# Fitting an antibody to Staphylococcus aureus urease subunit gamma

This site on the gamma subunit of Staphylococcus aureus urease mixes acidic and basic side chains at close quarters, with little hydrophobic surface between them. An antibody Fv must replace the water around these groups without bringing like charges together.

Target sequence: MHFTQREQDKLMIVVAAEVARRRKARGLKLNHPEALALISDELLEGARDGKTVAELMSYGRQILNKEDVMDGVEHMITDIEIEATFPDGTKLITVHHPIV

Starting design: VH: EVQLLESGGGLVQPGGSLRLSCAASGFTSGNYHDSWVRQAPGKGLEWVSSIRSDDGSTYYADSVKGRFTISRDNSKNTLYLQMNSLRAEDTAVYYCARKIFGGTPGSPNSEVWGQGTTVTVSS VL: QAVLTQPASLSASPGASASLTCTLRSGINALAYNIYWYQQKPGSPPQYLLRYLSERLKQQGSGVPSRFSGSKDASANAGILLISGLQSEDEADYYCMIELDQKKVFGGGTKLTVL

A model of the two together, with the target as the first chain:
């Protein structure tokens, strides 16, 4: 079986998010790539779980707060845009200022 | 051992003012999210105000906006609530609470509450 | 309509389980928010128990026994605090809370009686 580039990119998000979850569970503050991966994976999983785009826009702001990340990371991630498959088609999810 | 200790409560007439203090001890350096939460006699919890130590952003419940001011003196490690134009409905025990996030390996995430200070507004 | 609704009281027997609900107002999806839980015994300040966003993103408060756990009931639009193996010291008031637009909103609280 071949993975497409898009399938490979999604797999890398899942792996990076799992690493980020392990670091967060140890009490470490997340860096920029770790925070991005964790939020992105939670949005993809939320879409698979049946959350709507509107619900995901709220959910995406509940995942990490300023205290979960290294200083300044909350400003480096202004928007997260991710493409996900929903029951009624593929849609773009945009979460503005996801780290509050 | 971390602690929060409130003070400054008392009896005051309607329209009066009080300033509450919350002295913090035993906490490591870092950014904190501090809140005042009150509880009227025999009633539930009501959030009053919050301040973030990193950027100084403040937030207020609608019931107190314009009358109460939250502030923090980092040199004294003390949180304040300036209460003006007090009303009978402001009568409550006032708690301070601090959200703790572990910034080092093995530090638990938690939330610490003080013992409360009583404010009574009565004519 | 209140943002968070909790039943005023609940009774359960020692050794049983209690399921405390925190229902969010229509238009606010419980699945999308962290739900914080607090315990308050008479004459004492509240104590943080736990928060629950999802099974992947949950946190037990320091020193809080594992018999306290969080979950959600999507069909009821509710957060759930489950207390298993009830002990007499679990008799207390329980509050849920969410952070909505950087403000904290508490439920009205549930008085749990252990008989």
């Amino acid at each position: 079986m071949h993975f497409t580039q898009r399938e490979q990119d999604k797999l890398m998000i899942v792996v990076a998010a799992e690493v980020a979850r392990r670091r967060k569970a140890r009490g470490l503050k997340l860096n920029h790539p770790e925070a991005l991966a964790l939020i992105s994976d939670e949005l993809l999983e939320g879409a698979r779980d049946g959350k709507t785009v509107a619900e995901l826009m709220s959910y995406g702001r509940q995942i990490l707060n300023k205290e979960d990340v290294m200083d300044g990371v909350e400003h480096m991630i202004t928007d997260i845009e991710i493409e996900a498959t929903f029951p009624d088609g593929t849609k773009l999810i945009t979460v503005h200022h996801p780290i509050v | 051992e971390v602690q929060l200790l409130e003070s400054g409560g008392g009896l005051v007439q309607p329209g009066g003012s009080l300033r509450l203090s919350c002295a913090a001890s035993g906490f490591t350096s870092g950014n904190y999210h501090d809140s005042w939460v009150r509880q009227a006699p025999g009633k539930g919890l009501e959030w009053v105000s919050s301040i973030r130590s990193d950027d100084g952003s403040t937030y207020y419940a609608d019931s107190v906006k314009g009358r109460f001011t939250i502030s923090r003196d980092n040199s004294k490690n003390t949180l304040y609530l300036q209460m003006n134009s007090l009303r009978a409905e402001d009568t409550a025990v006032y708690y301070c609470a601090r959200k703790i996030f572990g910034g080092t390996p093995g530090s638990p995430n938690s939330e610490v509450w003080g013992q409360g200070t009583t404010v009574t507004v009565s004519s | 309509q209140a943002v968070l609704t909790q039943p005023a009281s609940l009774s359960a027997s020692p050794g049983a389980s209690a399921s405390l609900t925190c229902t969010l107002r229509s238009g606010i999806n419980a699945l999308a928010y962290n739900i914080y839980w607090y315990q308050q015994k008479p004459g004492s300040p509240p104590q943080y128990l736990l928060r629950y966003l999802s099974e992947r993103l949950k946190q037990q408060g320091s020193g809080v026994p594992s018999r306290f756990s969080g979950s959600k009931d999507a069909s009821a639009n509710a957060g759930i605090l489950l207390i298993s193996g009830l002990q007499s010291e679990d008799e207390a008031d329980y509050y849920c809370m969410i952070e909505l637009d950087q403000k904290k909103v508490f439920g009205g609280g549930t008085k749990l009686t252990v008989l």

Antibody residues are marked HC (heavy chain) or LC (light chain) and numbered sequentially along each chain; unmarked residues are the target's. All structures and binding effects here are computed estimates awaiting experimental confirmation.

## Around Glu67 and Gln62

Trial 1 changes HC arginine 52 to tyrosine and HC aspartate 54 to tryptophan. Judged against the starting design, predicted binding is greatly diminished. HC Arg52 normally forms a salt bridge with Glu67 and hydrogen-bonds to the Val100 backbone. Losing that charge while adding bulk may be responsible, but no reliable pose emerges to show it.

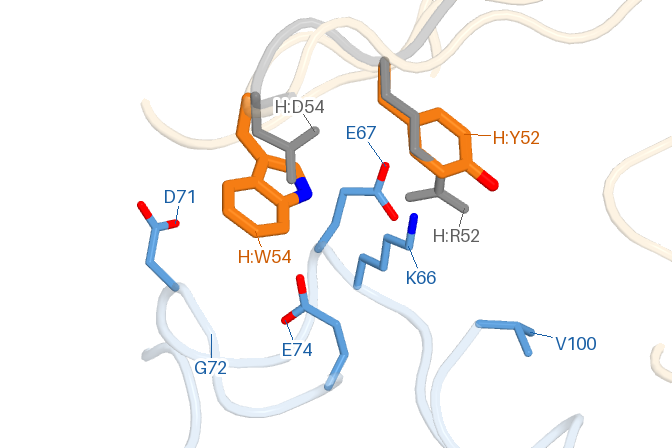
HC arginine 52 to tyrosine and HC aspartate 54 to tryptophan near Lys66, Glu67, Glu74 and Val100, with the old binder overlaid on the new pose, old side chains gray, new ones orange and target residues blue. Here and below, any dashes link polar atoms that lie close in one sampled model; the discussion ignores those that don't recur across predictions.

Trial 2 changes HC aspartate 54 to serine and HC glycine 106 to asparagine. In brief, the prediction is far better, and this becomes the working design. The serine removes a negative charge near Glu74 and hydrogen-bonds to Glu67, while HC Asn106 only grazes Arg26, where glycine made a backbone hydrogen bond. Relieved repulsion is a plausible cause, though neither substitution is tested alone.

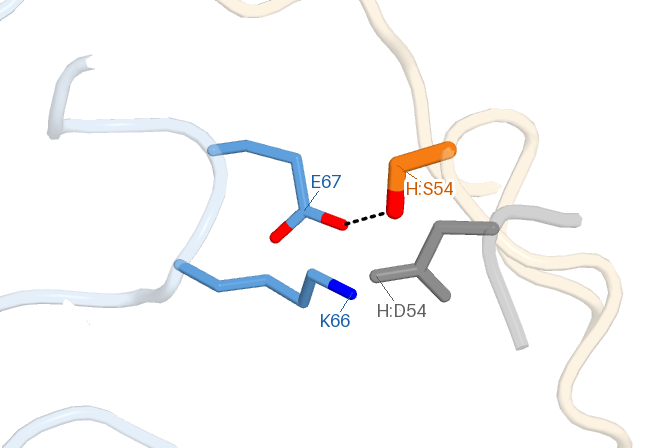
HC aspartate 54 to serine, beside Lys66 and Glu67.

Trial 3 changes HC phenylalanine 101 to tyrosine and LC tyrosine 33 to glutamate. In predicted binding, this is a long step backward. HC Tyr101 gains a hydrogen bond to Asn65 but loses contact with Asp68, and LC Glu33 scarcely reaches Ser58 and Gln62, where the ring lay. Lost packing at either position could explain the drop.

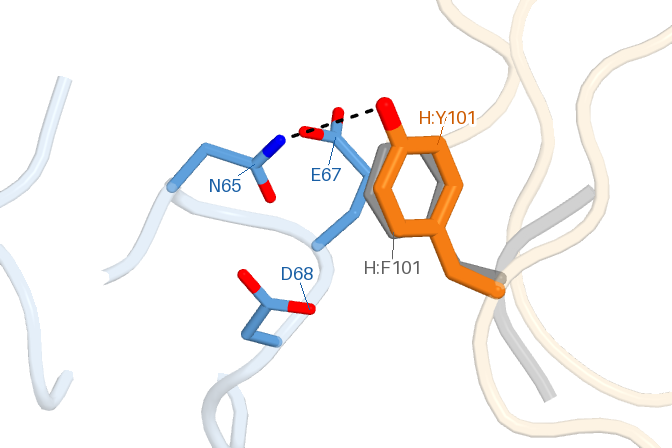
HC phenylalanine 101 to tyrosine, with Asn65, Glu67 and Asp68.

Trial 4 changes HC asparagine 31 to aspartate and HC serine 107 to arginine. Against the working design, modelled binding improves slightly, and both are kept. HC Asp31 still rests on Glu67 and adds a salt bridge to Lys29. HC Arg107 turns a glancing contact into a backbone hydrogen bond with Arg26. Either could supply the gain.

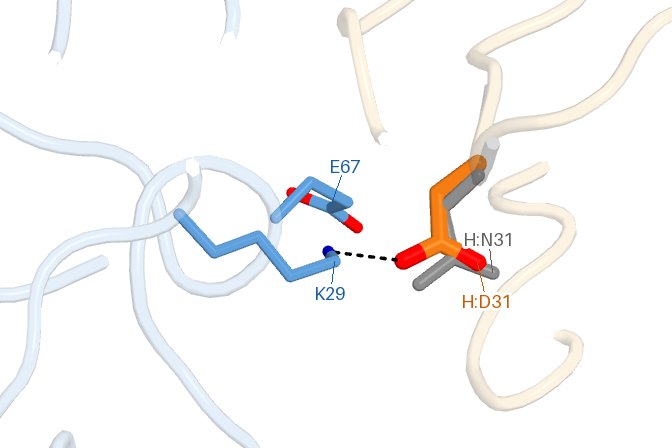
HC asparagine 31 to aspartate, with Lys29 and Glu67.

## Tyr59 and the charged patches

Trial 5 changes LC alanine 32 to threonine and LC serine 54 to valine. In a word, the prediction is neutral, and neither is kept. The threonine extends its packing beyond Tyr59 to Lys51 and Glu55, and the valine settles against Tyr59. Neighbouring residues lose contacts with Glu55, Ile63 and Gln62, perhaps cancelling the benefit.

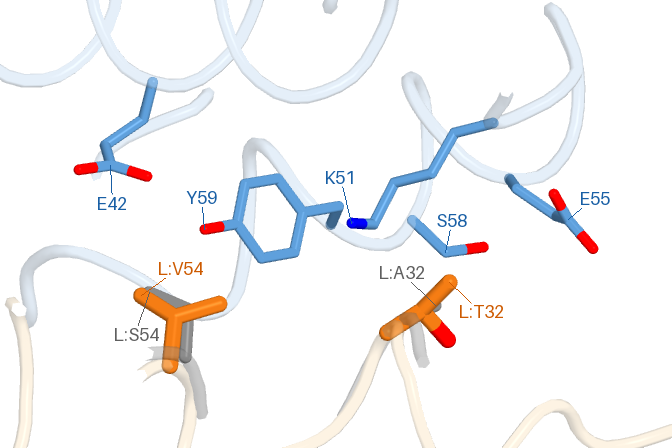
LC alanine 32 to threonine and LC serine 54 to valine, near Lys51, Glu55 and Tyr59.

Trial 6 changes HC aspartate 31 to lysine and HC arginine 52 to phenylalanine. For computed binding, this is a major setback. The lysine trades the Lys29 salt bridge for one with Asp71. The phenylalanine lies against Lys66 and Glu67 but cannot reproduce arginine's bonds to Glu67 and Val100. Together with trial 1, this suggests that HC Arg52 matters.

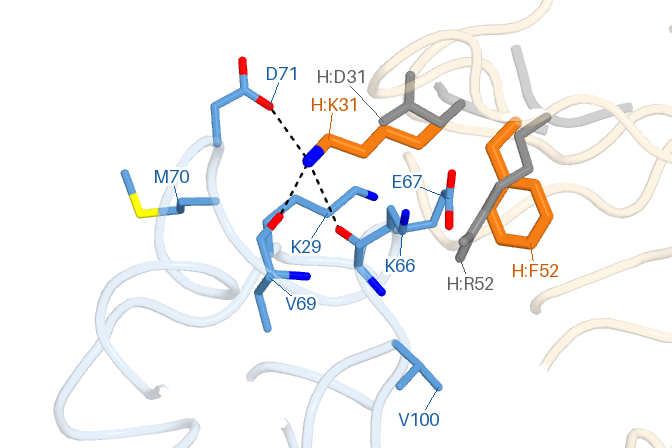
HC aspartate 31 to lysine and HC arginine 52 to phenylalanine, among Lys29, Lys66, Glu67, Asp71 and Val100.

Trial 7 changes LC serine 54 to arginine. Compared with the working design, predicted binding is essentially unchanged, so serine stays. The arginine turns a faint contact with Glu42 into a salt bridge, but sits near the positive Arg21, and LC Arg56 gives up Glu42 for Glu18. The bridge seems merely to change hands.

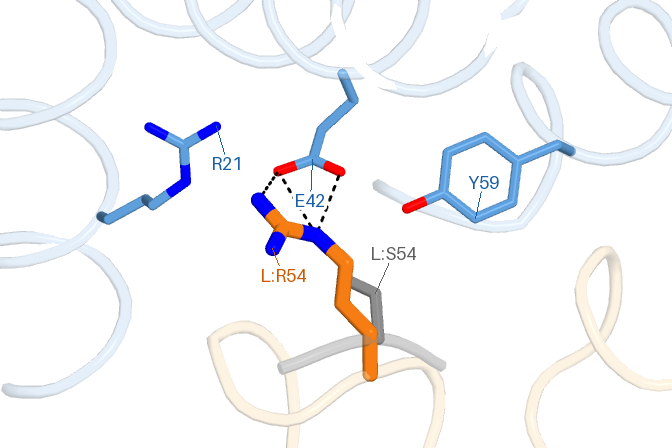
LC serine 54 to arginine, with Arg21, Glu42 and Tyr59.

Trial 8 changes LC arginine 56 to tyrosine and LC glutamine 102 to leucine. The computed verdict is neutral, and neither carries forward. Salt bridges to Glu42 and Asp49 disappear, and the tyrosine finds no stable partner. Relief of repulsion from Arg21, or the closer fit of LC Leu102 against Val100, may compensate.

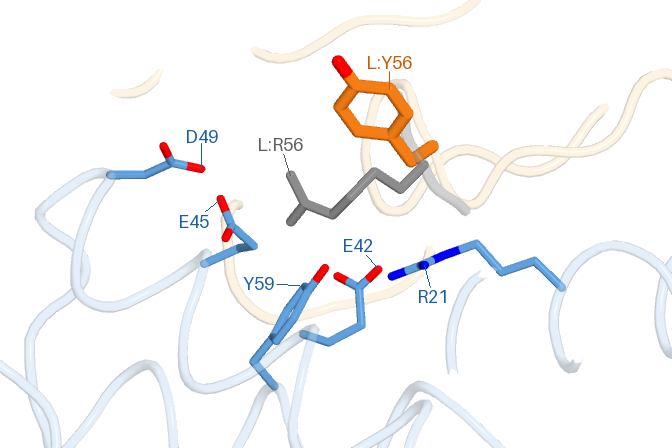
LC arginine 56 to tyrosine, near Arg21, Glu42, Glu45 and Asp49.

## Gln62 and its surroundings

Trial 9 changes LC leucine 53 to tryptophan and LC glutamine 102 to phenylalanine. In terms of expected binding, the pair falls far behind. LC Leu53 fits against Tyr59, Gln62 and Ile63, where tryptophan may be too large, whereas LC Gln102 only brushes Val100. The variant cannot be placed reliably, so crowding remains a guess.

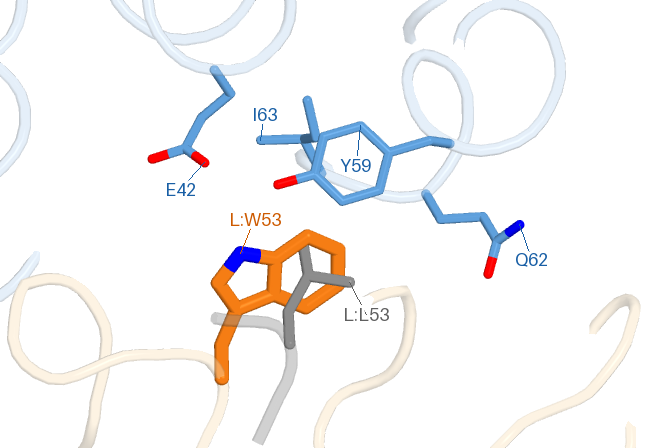
LC leucine 53 to tryptophan, with Tyr59, Gln62 and Ile63.

Trial 10 changes HC histidine 33 and LC asparagine 34 both to tyrosine. Judged against the working design, predicted binding is diminished. HC Tyr33 preserves histidine's hydrogen bond and packing with Glu67. LC Tyr34 leans on Gln62 and keeps its own backbone bond, but asparagine's side-chain bonds are gone. Contacts also shift across the HC loops, so added bulk may disturb the fit.

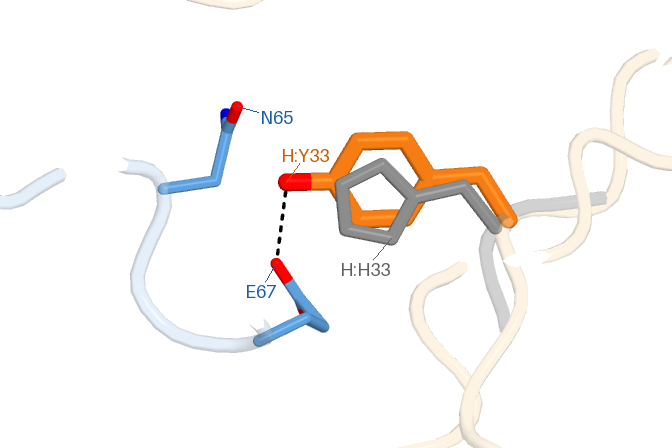
HC histidine 33 to tyrosine, beside Asn65 and Glu67.

Trial 11 changes LC leucine 31 to glycine and LC asparagine 34 to serine. I would call the prediction neutral, and the working design stands. The leucine was hardly engaged, and neither is the glycine. Serine also forfeits the side-chain bonds to Gln62, so their loss alone probably does not explain trial 10.

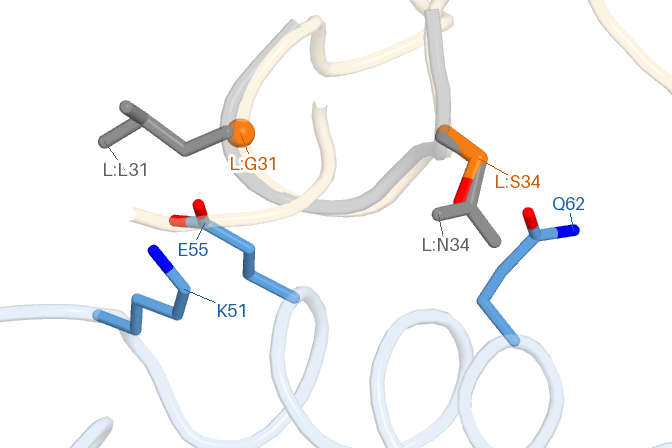
LC leucine 31 to glycine and LC asparagine 34 to serine, with Lys51, Glu55 and Gln62.

## Glu55, Arg26 and Ile63

Trial 12 changes LC asparagine 29 to serine and LC tyrosine 33 to glutamate. In modelled binding, this is a step backward. The serine preserves the contacts with Glu55, but glutamate again fails to replace the ring against Ser58 and Gln62. LC Asn34 and LC Glu99 also lose hydrogen bonds to Gln62, suggesting that the ring supports that network.

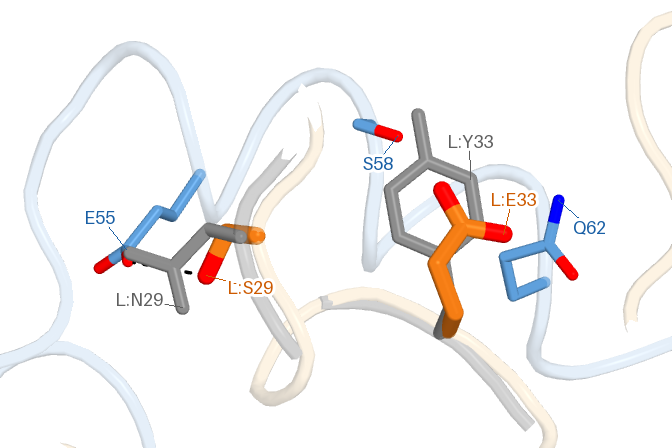
LC asparagine 29 to serine and LC tyrosine 33 to glutamate, with Glu55, Ser58 and Gln62.

Trial 13 changes HC arginine 107 to lysine and LC leucine 57 to phenylalanine. Relative to the working design, binding is predicted to weaken. The lysine keeps the charge but loses the backbone bond to Arg26, while the phenylalanine retains Ile63 but leaves Arg21 and Glu42. Either loss could account for the decline.

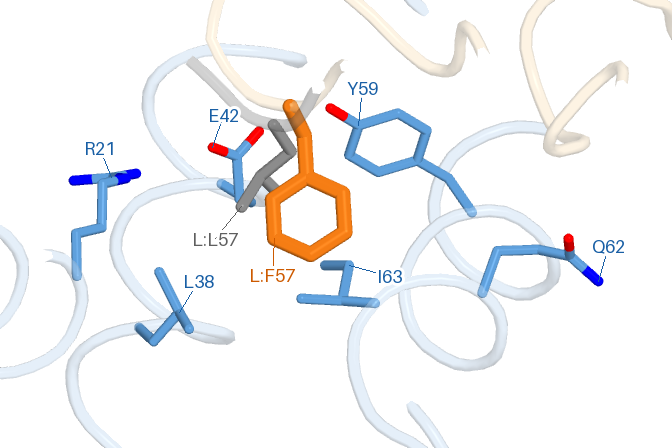
LC leucine 57 to phenylalanine, near Arg21, Glu42 and Ile63.

Trial 14 changes only LC asparagine 29 to serine. In predicted binding, this is an improvement, and it is kept. Serine hydrogen-bonds and packs with Glu55 as asparagine did, while LC Leu31 now meets Lys51 and LC Ala32 meets Glu55. The shorter side chain may let the loop sit closer. This also identifies LC Glu33 as the liability in trial 12.

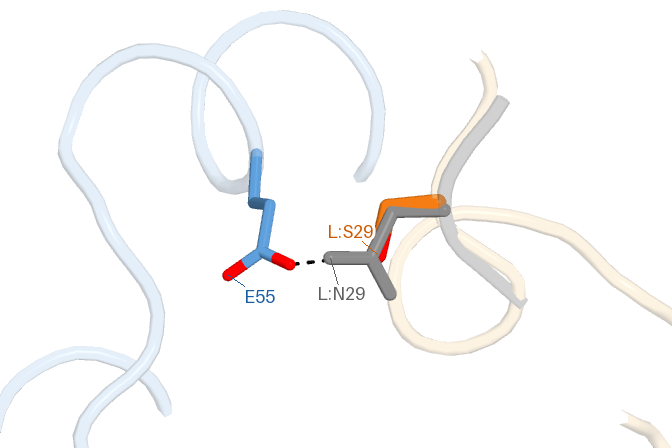
LC asparagine 29 to serine, beside Glu55.

## The whole interface

The best design comes from trial 14 and is predicted to bind far better than the start. Its substitutions give it HC Asp31, HC Ser54, HC Asn106, HC Arg107 and LC Ser29.

Final design: VH: EVQLLESGGGLVQPGGSLRLSCAASGFTSGDYHDSWVRQAPGKGLEWVSSIRSSDGSTYYADSVKGRFTISRDNSKNTLYLQMNSLRAEDTAVYYCARKIFGGTPNRPNSEVWGQGTTVTVSS VL: QAVLTQPASLSASPGASASLTCTLRSGISALAYNIYWYQQKPGSPPQYLLRYLSERLKQQGSGVPSRFSGSKDASANAGILLISGLQSEDEADYYCMIELDQKKVFGGGTKLTVL

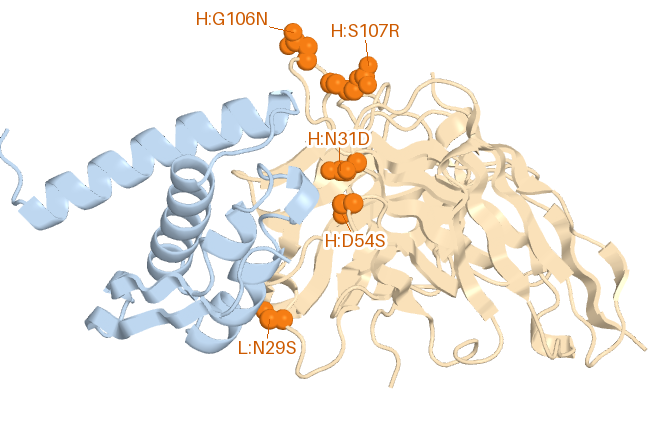
The final complex, with the target pale blue, the binder pale orange and side chains that differ from the start as orange spheres.

Around Lys66 and Glu67, the predictions favor arginine at HC 52 and a small, neutral hydrogen-bonding residue at HC 54. They also favor designs with HC Asp31 facing Lys29, HC Phe101 covering Asn65, Glu67 and Asp68, and HC Arg107 pairing its backbone with Arg26. Along the helix from Glu55 to Ile63, they favor serine at LC 29, tyrosine at LC 33, and leucines at LC 53 and LC 57. Apart from LC Ser29, these preferences rest on paired substitutions.

The predictions discourage glutamate at LC 33 and, more tentatively, aromatic replacements at HC 52, LC 34, LC 53 and LC 57. They offer little reward for a new contact that displaces a neighbour's.